# Mutating an antibody Fv against an actinomycete DUF779 protein

The binder covered a patch of β-strands and neighbouring loops on a DUF779 domain-containing protein from Actinomycetes. This surface mixed aromatic and aliphatic side chains with charged ones and included a cysteine-rich loop.

Target: MTRSLPADVLDVLDTVLRRDNPVHRALRRQVPHLKICNRCACGCGTAFFELDTTAVERVASAGSRTVVAADAQLYTDEGECVGEVLVFTHDGYLSWLEVCSLSDEVEVTLSAARRWLQSNMDADN

Starting Fv: VH: EVQLVESGGGLVQPGGSLRLSCAASGFTFSDAFYNWVRQAPGKGLEWVGQIEHEFLGYTTHYAESVKGRFTISRDDSKNSLYLQMNSLKTEDTAVYYCARRQVGSRGLDYWGQGTTVTVSS VL: DIVMTQTPLSLSVTPGQPASISCKSSQSLLYSESYYYLNWVLQKPGQSPQRLIYEASKRASGVPDRFSGSGSGTDFTLKISRVEAEDVGVYYCMQDYDLWTFGQGTKLEIK

Folding the sequences together gives this model.
Amino acid sequence: MTRSLPADVLDVLDTVLRRDNPVHRALRRQVPHLKICNRCACGCGTAFFELDTTAVERVASAGSRTVVAADAQLYTDEGECVGEVLVFTHDGYLSWLEVCSLSDEVEVTLSAARRWLQSNMDADN
Amino acid sequence: EVQLVESGGGLVQPGGSLRLSCAASGFTFSDAFYNWVRQAPGKGLEWVGQIEHEFLGYTTHYAESVKGRFTISRDDSKNSLYLQMNSLKTEDTAVYYCARRQVGSRGLDYWGQGTTVTVSS
Amino acid sequence: DIVMTQTPLSLSVTPGQPASISCKSSQSLLYSESYYYLNWVLQKPGQSPQRLIYEASKRASGVPDRFSGSGSGTDFTLKISRVEAEDVGVYYCMQDYDLWTFGQGTKLEIK
Repeated sequence: MTRSLPADVLDVLDTVLRRDNPVHRALRRQVPHLKICNRCACGCGTAFFELDTTAVERVASAGSRTVVAADAQLYTDEGECVGEVLVFTHDGYLSWLEVCSLSDEVEVTLSAARRWLQSNMDADN
Repeated sequence: EVQLVESGGGLVQPGGSLRLSCAASGFTFSDAFYNWVRQAPGKGLEWVGQIEHEFLGYTTHYAESVKGRFTISRDDSKNSLYLQMNSLKTEDTAVYYCARRQVGSRGLDYWGQGTTVTVSS
Repeated sequence: DIVMTQTPLSLSVTPGQPASISCKSSQSLLYSESYYYLNWVLQKPGQSPQRLIYEASKRASGVPDRFSGSGSGTDFTLKISRVEAEDVGVYYCMQDYDLWTFGQGTKLEIK
């Protein structure tokens, strides 16, 4: 089965959904059930998910259909903030992972974000 | 270059119909939610409606003031957003903007320049 | 429906002086302890609206640092530390937590 998420998607989700709170814990339980149904055509690595909603519990939303459930700012090895990643839910289910660029000079992709997020964790811990 | 360009505005009588278009270029159109926003002469901004992307079934939402009269649609193969306006009233007179839903990104402005709709006898 | 209430609705300011605009939402715009669904939008005379502040306090690209946003779940403030002639226009707060809702707008003019 080609049912595991690509490493760039999985590693970023694991990093950004790491808070010890009920929302992130519930969303992390959804991650093994995700399949990618599409990616952004631009090559940035933004990934859209599908999910069997009968297989996992819905995380209650506070009055919103679509919510940013987690985000992280992206810093280069030189310390420049060049973008962010955002995890979206829709109706309490993981829906897509978005990569946003704040730079015209540095290419911001999910692969780069994966590396920068891991590097920052290693340096601080 | 990122652009959203509205067209199709004009003069129409009360009870009439008009279809607005919004053409997108310079970014991936299919991945986003789109909104219509209007501004009556001398008044503030008023949200009109929203359409979601394909992977959420293109679901639409409308302000109560236009529900049942206006229909939002999109054609991702043409990078285009549409607003079908029926049973127009004088209070629908406004400049109509299309806008991409923008969350968490830096401030690249994804608003169009607007198209004017005048509903008058 | 989330209601956004701005005060004041009009400001007349001497150049170089500070300005402050308040926005209140009828419910919290903070999600997951980290994301504020509050934006400030500026419409200069004869122009389309443009985003000024996102996530309550983050400046959009090209926005001068004399603009700052702050606030908590329902109470938000936009401040201009030193008003300049180019700041003339109508400022809207806008929530994008549950669809979109705009405040009434605050018209800023120079004395």

Nothing here was measured; every structure and outcome was computed. Numbering runs sequentially along each chain. Binder residues are marked VH or VL, and unmarked residues belong to the target. Each round began from the baseline, the best design up to that point.

## Round 1

The mutations were VH p.Phe55Tyr/VL p.Tyr37Arg. The phenylalanine had rested against target Cys37, Asn38 and Phe48, while the tyrosine had covered Val67 and Val68 and hydrogen-bonded to the Val68 backbone. The variant scored far below the baseline. No reliable binding arrangement emerged, so contacts could not explain the drop.

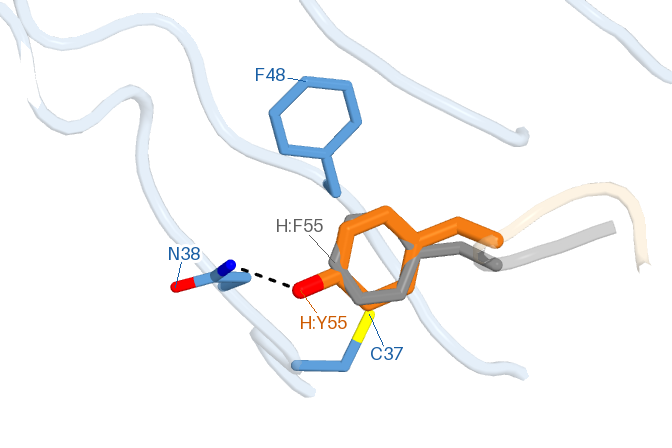
VH p.Phe55Tyr near target Cys37, Asn38 and Phe48, with the old side chain gray, the new one orange and target residues blue. These views use one predicted model apiece and draw its polar contacts as dashes; the text follows the consensus of the predictions, so the two can differ.

## Round 2

VH p.Val103Leu lengthened a CDR-H3 residue that had touched Phe88. The variant was predicted to bind more tightly and became the baseline. Leucine reached Phe48 and Glu98 instead, and hydrogen bonds appeared from VH Asp31 to the Ala41 and Cys42 backbones and between the VH Gly104 and target Ser101 backbones. The extra reach probably seated the heavy-chain loops better.

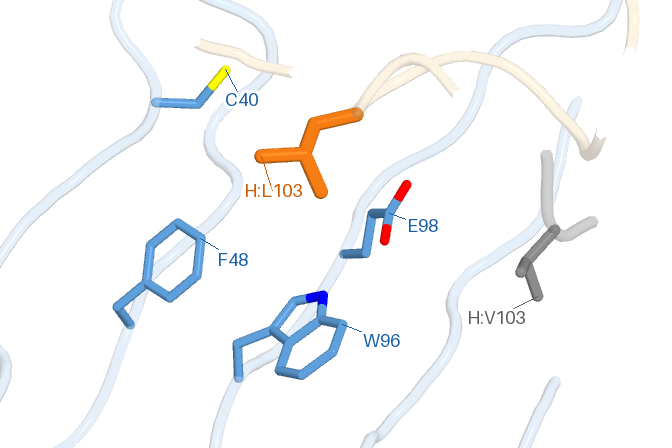
VH p.Val103Leu near Phe48, Trp96 and Glu98, with the old binder laid onto the new pose.

## Round 3

VH p.Arg106Leu replaced a CDR-H3 arginine that had formed a salt bridge with Glu84 and touched Cys100 and Leu102. It scored level with the baseline and was not kept. Leucine still met Glu84 and Cys100, suggesting that the charge pair added little net benefit.

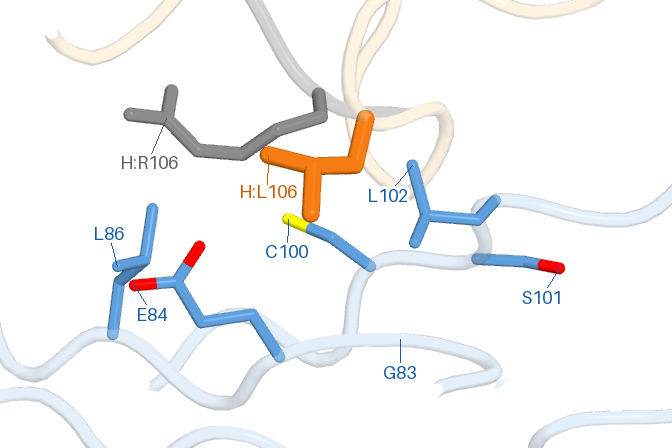
VH p.Arg106Leu beside Glu84, Cys100 and Leu102.

## Round 4

VH p.Glu52Asp shortened a CDR-H2 residue with no lasting target contact. The variant scored above the baseline and replaced it. Aspartate also stayed clear of the target, although nearby VH Leu56 regained a contact with His90. An effect on loop shape was possible, but the contacts offered no direct explanation.

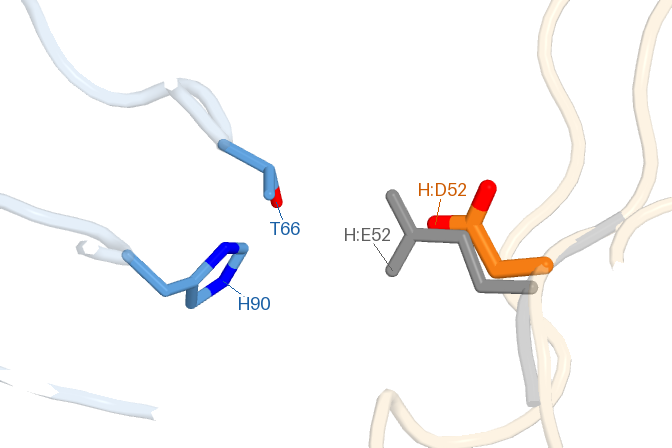
VH p.Glu52Asp with Thr66 and His90.

## Round 5

VH p.Phe55Trp/VL p.Tyr31Met changed two rings. The phenylalanine had touched Cys37, Phe48 and Ser95; the CDR-L1 tyrosine had hydrogen-bonded to Ser61 and lain across Ala62, Val67, Val68 and Ala69. Predicted binding was much weaker. Tryptophan retained Cys37 and Phe48, whereas methionine held only Val67. Either added bulk or lost coverage could have been responsible.

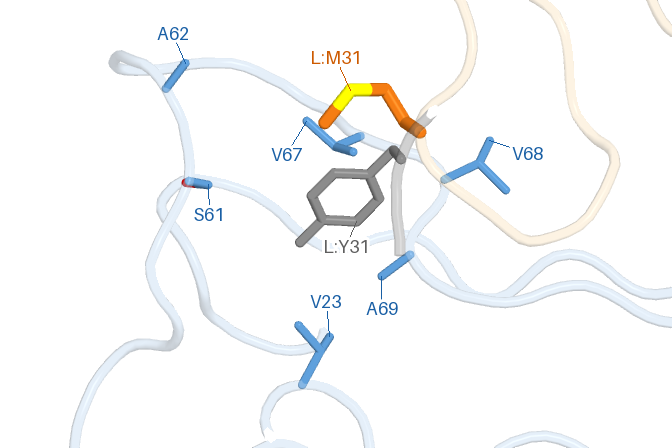
VL p.Tyr31Met near Ser61, Ala62, Val67, Val68 and Ala69.

## Round 6

VH p.Ser105Gln extended a CDR-H3 serine that had only grazed Glu98, Cys100 and Ser101. Predicted binding was essentially unchanged, and the baseline stood. Glutamine brushed the same residues and Asp104, apparently without finding a firm partner.

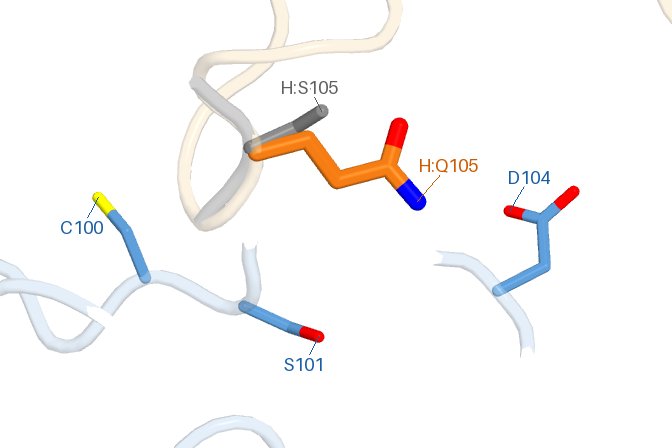
VH p.Ser105Gln beside Cys100, Ser101 and Asp104.

## Round 7

VL p.Tyr31Glu put an acid in place of the ring spanning Ser61, Ala62 and Val67 through Ala69. The variant scored about even with the baseline and was set aside. Glutamate kept Val67 and formed a salt bridge with Arg65, which plausibly offset the lost packing.

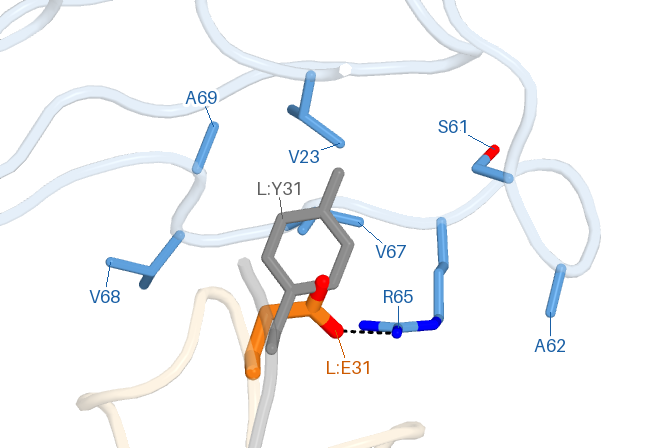
VL p.Tyr31Glu near Ser61, Arg65 and Val67.

## Round 8

VH p.Phe55Tyr, now alone, added a hydroxyl to the CDR-H2 ring lying against Cys37, Phe48 and Ser95. This design was predicted to bind more weakly. Tyrosine kept Phe48 and hydrogen-bonded to Asn38 but left Cys37 and Ser95. The new bond may not have repaid the cost of stripping water from the hydroxyl.

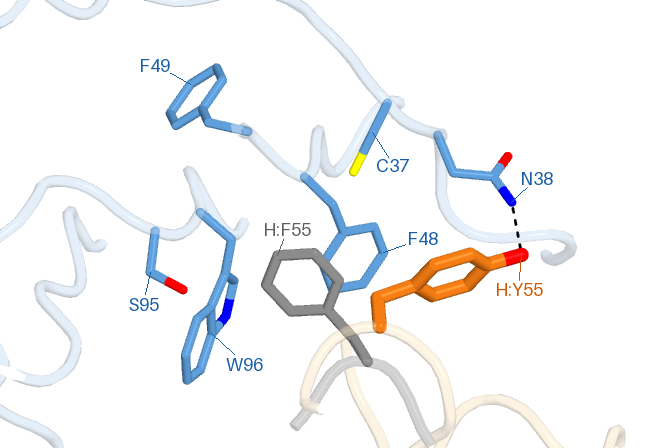
VH p.Phe55Tyr among Cys37, Asn38, Phe48 and Ser95.

## Round 9

VH p.Ser105Gln/VL p.Tyr31Glu combined two earlier mutations. The serine had skimmed Glu98, Cys100 and Ser101, and the tyrosine had covered the patch around Val67. Together they scored above the baseline, and both were carried forward.

Glutamate again paired with Arg65, while glutamine remained in marginal contact. Hydrogen bonds appeared from VL Tyr97 to Arg65 and from VL Ser61 to Asp104, and VL Glu55 no longer sat near the like-charged Asp71. Since neither mutation had helped alone, a joint adjustment of the interface seemed likely.

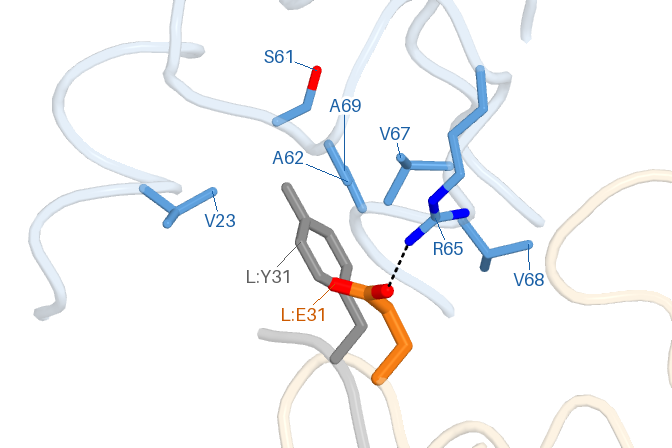
VL p.Tyr31Glu with Arg65, Val67, Val68 and Ala69.

## Round 10

VH p.Gln105Ser/VL p.Trp100Tyr reverted the glutamine bordering Glu98, Cys100 and Ser101 and changed a CDR-L3 tryptophan with no persistent target contact. The pair scored below the baseline. Serine grazed only Glu98, tyrosine found no partner, and VL Glu31 lost its bridge to Arg65. This fitted a supporting role for glutamine, though the tryptophan change could also have mattered.

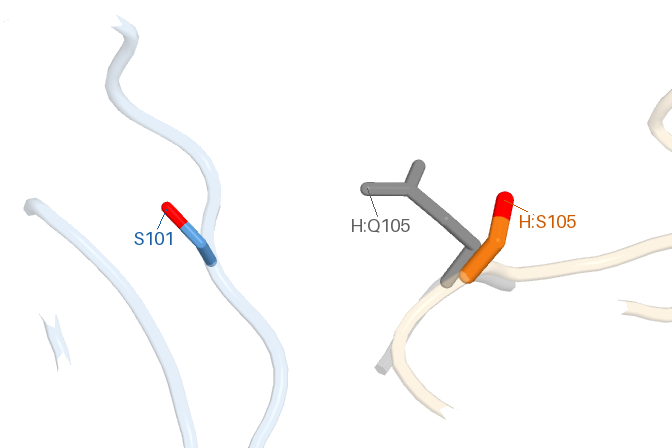
VH p.Gln105Ser beside Ser101.

## Round 11

Next came VH p.Gly104Ala/VL p.Tyr97Phe. The glycine backbone had hydrogen-bonded to Glu98 and Ser101, and the CDR-L3 tyrosine had bonded to Arg65 through both backbone and side chain. The variant was predicted to bind far more weakly. Alanine lost the Ser101 bond, and phenylalanine touched Arg65 without either hydrogen bond. The added methyl may have disturbed CDR-H3, but its effect was inseparable from that of the missing hydroxyl.

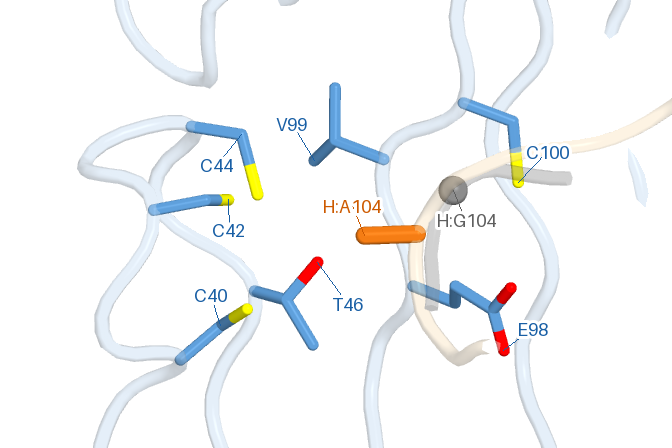
VH p.Gly104Ala near Cys42, Glu98, Val99 and Cys100.

## Round 12

VH p.Phe55Tyr/VL p.Glu31Lys altered the ring on Phe48 and the acid that had engaged Arg65 and Val67. The result fell far below the baseline. Tyrosine again bonded to Asn38, while lysine merely brushed Val68. Replacing the partner of Arg65 with a positive charge probably compounded the tyrosine penalty seen in round 8.

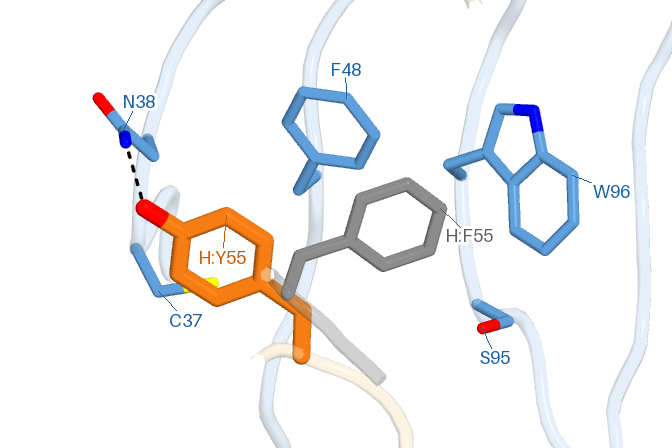
VH p.Phe55Tyr beside Cys37, Asn38 and Phe48.

## Round 13

VH p.Arg101Lys exchanged the CDR-H3 arginine salt-bridged to Glu98 for another basic residue. Much weaker binding was predicted. Lysine made no stable target contact, and the bridge from VL Glu31 to Arg65 also vanished. Charge alone seemed insufficient: Glu98 likely required arginine's longer reach and broad guanidinium group.

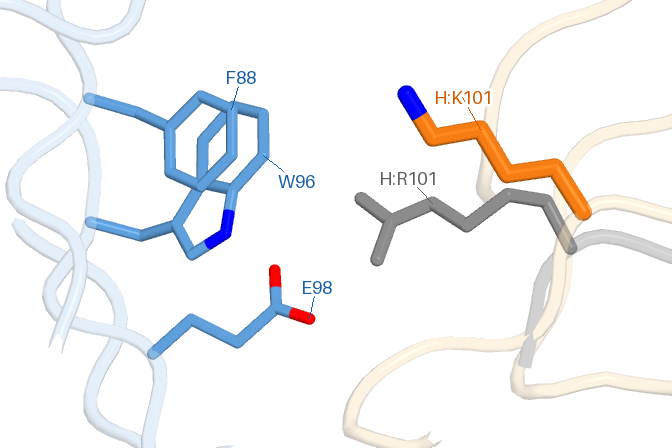
VH p.Arg101Lys with Phe88, Trp96 and Glu98.

## Round 14

VL p.Tyr35Arg replaced a CDR-L1 ring that had rested on Val68 and Leu86. It scored far below the baseline. Arginine lay against Asp71 and Gln73 and paired with Glu84, but the binder shifted, and VH Asp31 lost contacts with Cys40 and Ala41. The salt bridge apparently could not replace a hydrophobic anchor.

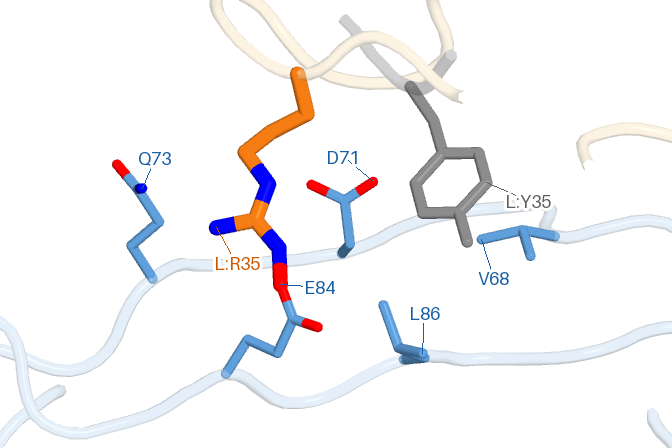
VL p.Tyr35Arg among Val68, Asp71, Gln73, Glu84 and Leu86.

## Round 15

VH p.Leu103Tyr placed a ring where leucine had touched Phe48. The design was predicted to bind much more weakly. Tyrosine still met Phe48, but the hydrogen bonds from VH Gly104 to Ser101 and from VH Asp31 to Cys42 disappeared. Of the three residues tried here, leucine seemed to supply enough reach without disruptive bulk.

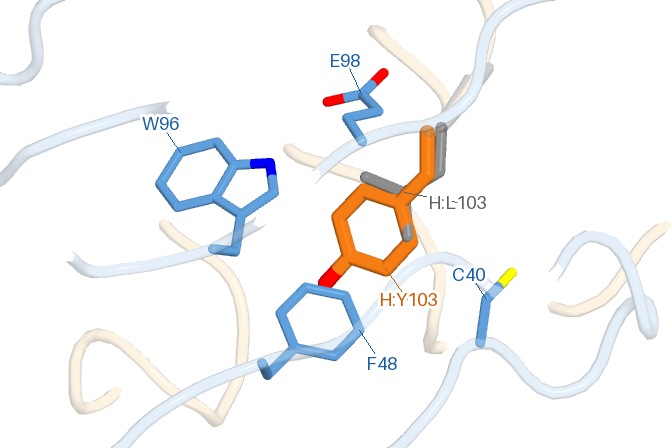
VH p.Leu103Tyr near Cys40, Phe48, Trp96 and Glu98.

## Round 16

VL p.Glu55Lys reversed the charge of a CDR-L2 acid sitting close to the similarly charged Glu84. The variant scored far below the baseline. Lysine bridged to both Asp71 and Glu84, but VL Lys58 lost its own bridge to Glu84. The two lysines may have competed, although the contacts did not account for so large a drop.

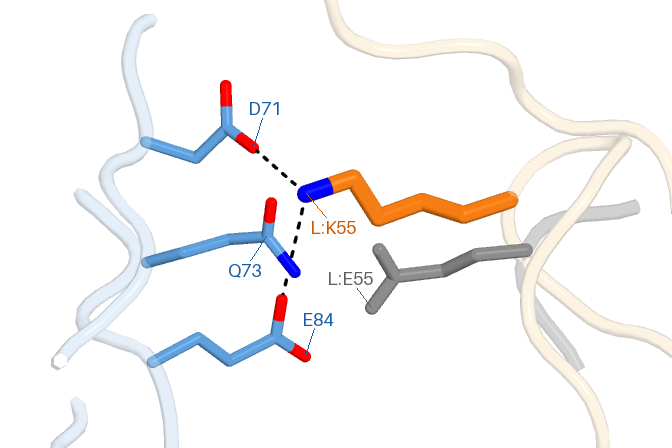
VL p.Glu55Lys beside Asp71, Gln73 and Glu84.

## Round 17

VL p.Glu31Tyr/VL p.Ser32Gly changed neighbours in CDR-L1. The glutamate had engaged Arg65 and Val67, and the serine had hydrogen-bonded to Arg19 and the Ala69 backbone. Predicted binding was weaker. Tyrosine covered Ala62 and Val67 through Ala69, while glycine held no target contact. The restored packing apparently fell short of the lost polar interactions, though neither mutation was isolated.

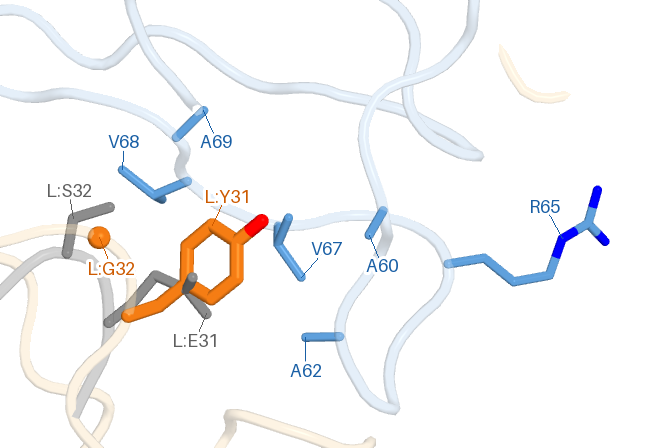
VL p.Glu31Tyr/VL p.Ser32Gly near Ala62, Arg65, Val67, Val68 and Ala69.

## The final design and what the target favored

The round 9 design was the best overall and scored far above the start, with a confidently predicted interface. It carried VH p.Glu52Asp/VH p.Val103Leu/VH p.Ser105Gln/VL p.Tyr31Glu.

Final Fv: VH: EVQLVESGGGLVQPGGSLRLSCAASGFTFSDAFYNWVRQAPGKGLEWVGQIDHEFLGYTTHYAESVKGRFTISRDDSKNSLYLQMNSLKTEDTAVYYCARRQLGQRGLDYWGQGTTVTVSS VL: DIVMTQTPLSLSVTPGQPASISCKSSQSLLESESYYYLNWVLQKPGQSPQRLIYEASKRASGVPDRFSGSGSGTDFTLKISRVEAEDVGVYYCMQDYDLWTFGQGTKLEIK

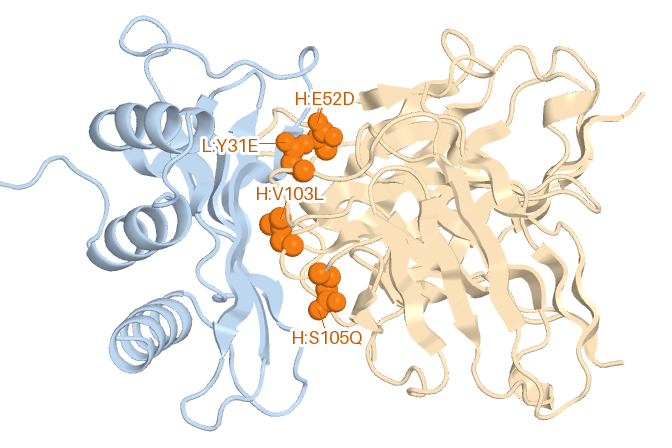
The whole final complex, with the target pale blue, the binder pale orange and side chains that differ from the start as orange spheres.

The predictions favored closely sized hydrophobic side chains over the target's strands: VH Leu103 and VH Phe55 on Phe48, and VL Tyr35 on Val68 and Leu86. VL Tyr37 also covered Val68, while VH Phe33 and VH Leu56, which were never varied, covered Trp96.

Around that packing, they favored specific polar partners: VH Arg101 for Glu98, and VL Glu31 for Arg65 when accompanied by VH Gln105. Hydrogen bonds from VH Asp31, VH Gly104, VL Ser32 and VL Tyr97 appeared worth preserving. The shorter acid was preferred at VH position 52 despite making no lasting contact.

The predictions disfavored tyrosine at VH positions 55 and 103, lysine at VH position 101, and new positive charges at VL positions 35 and 55. Those charges formed salt bridges with the acidic patch around Glu84, yet they displaced existing contacts, and predicted binding was far weaker.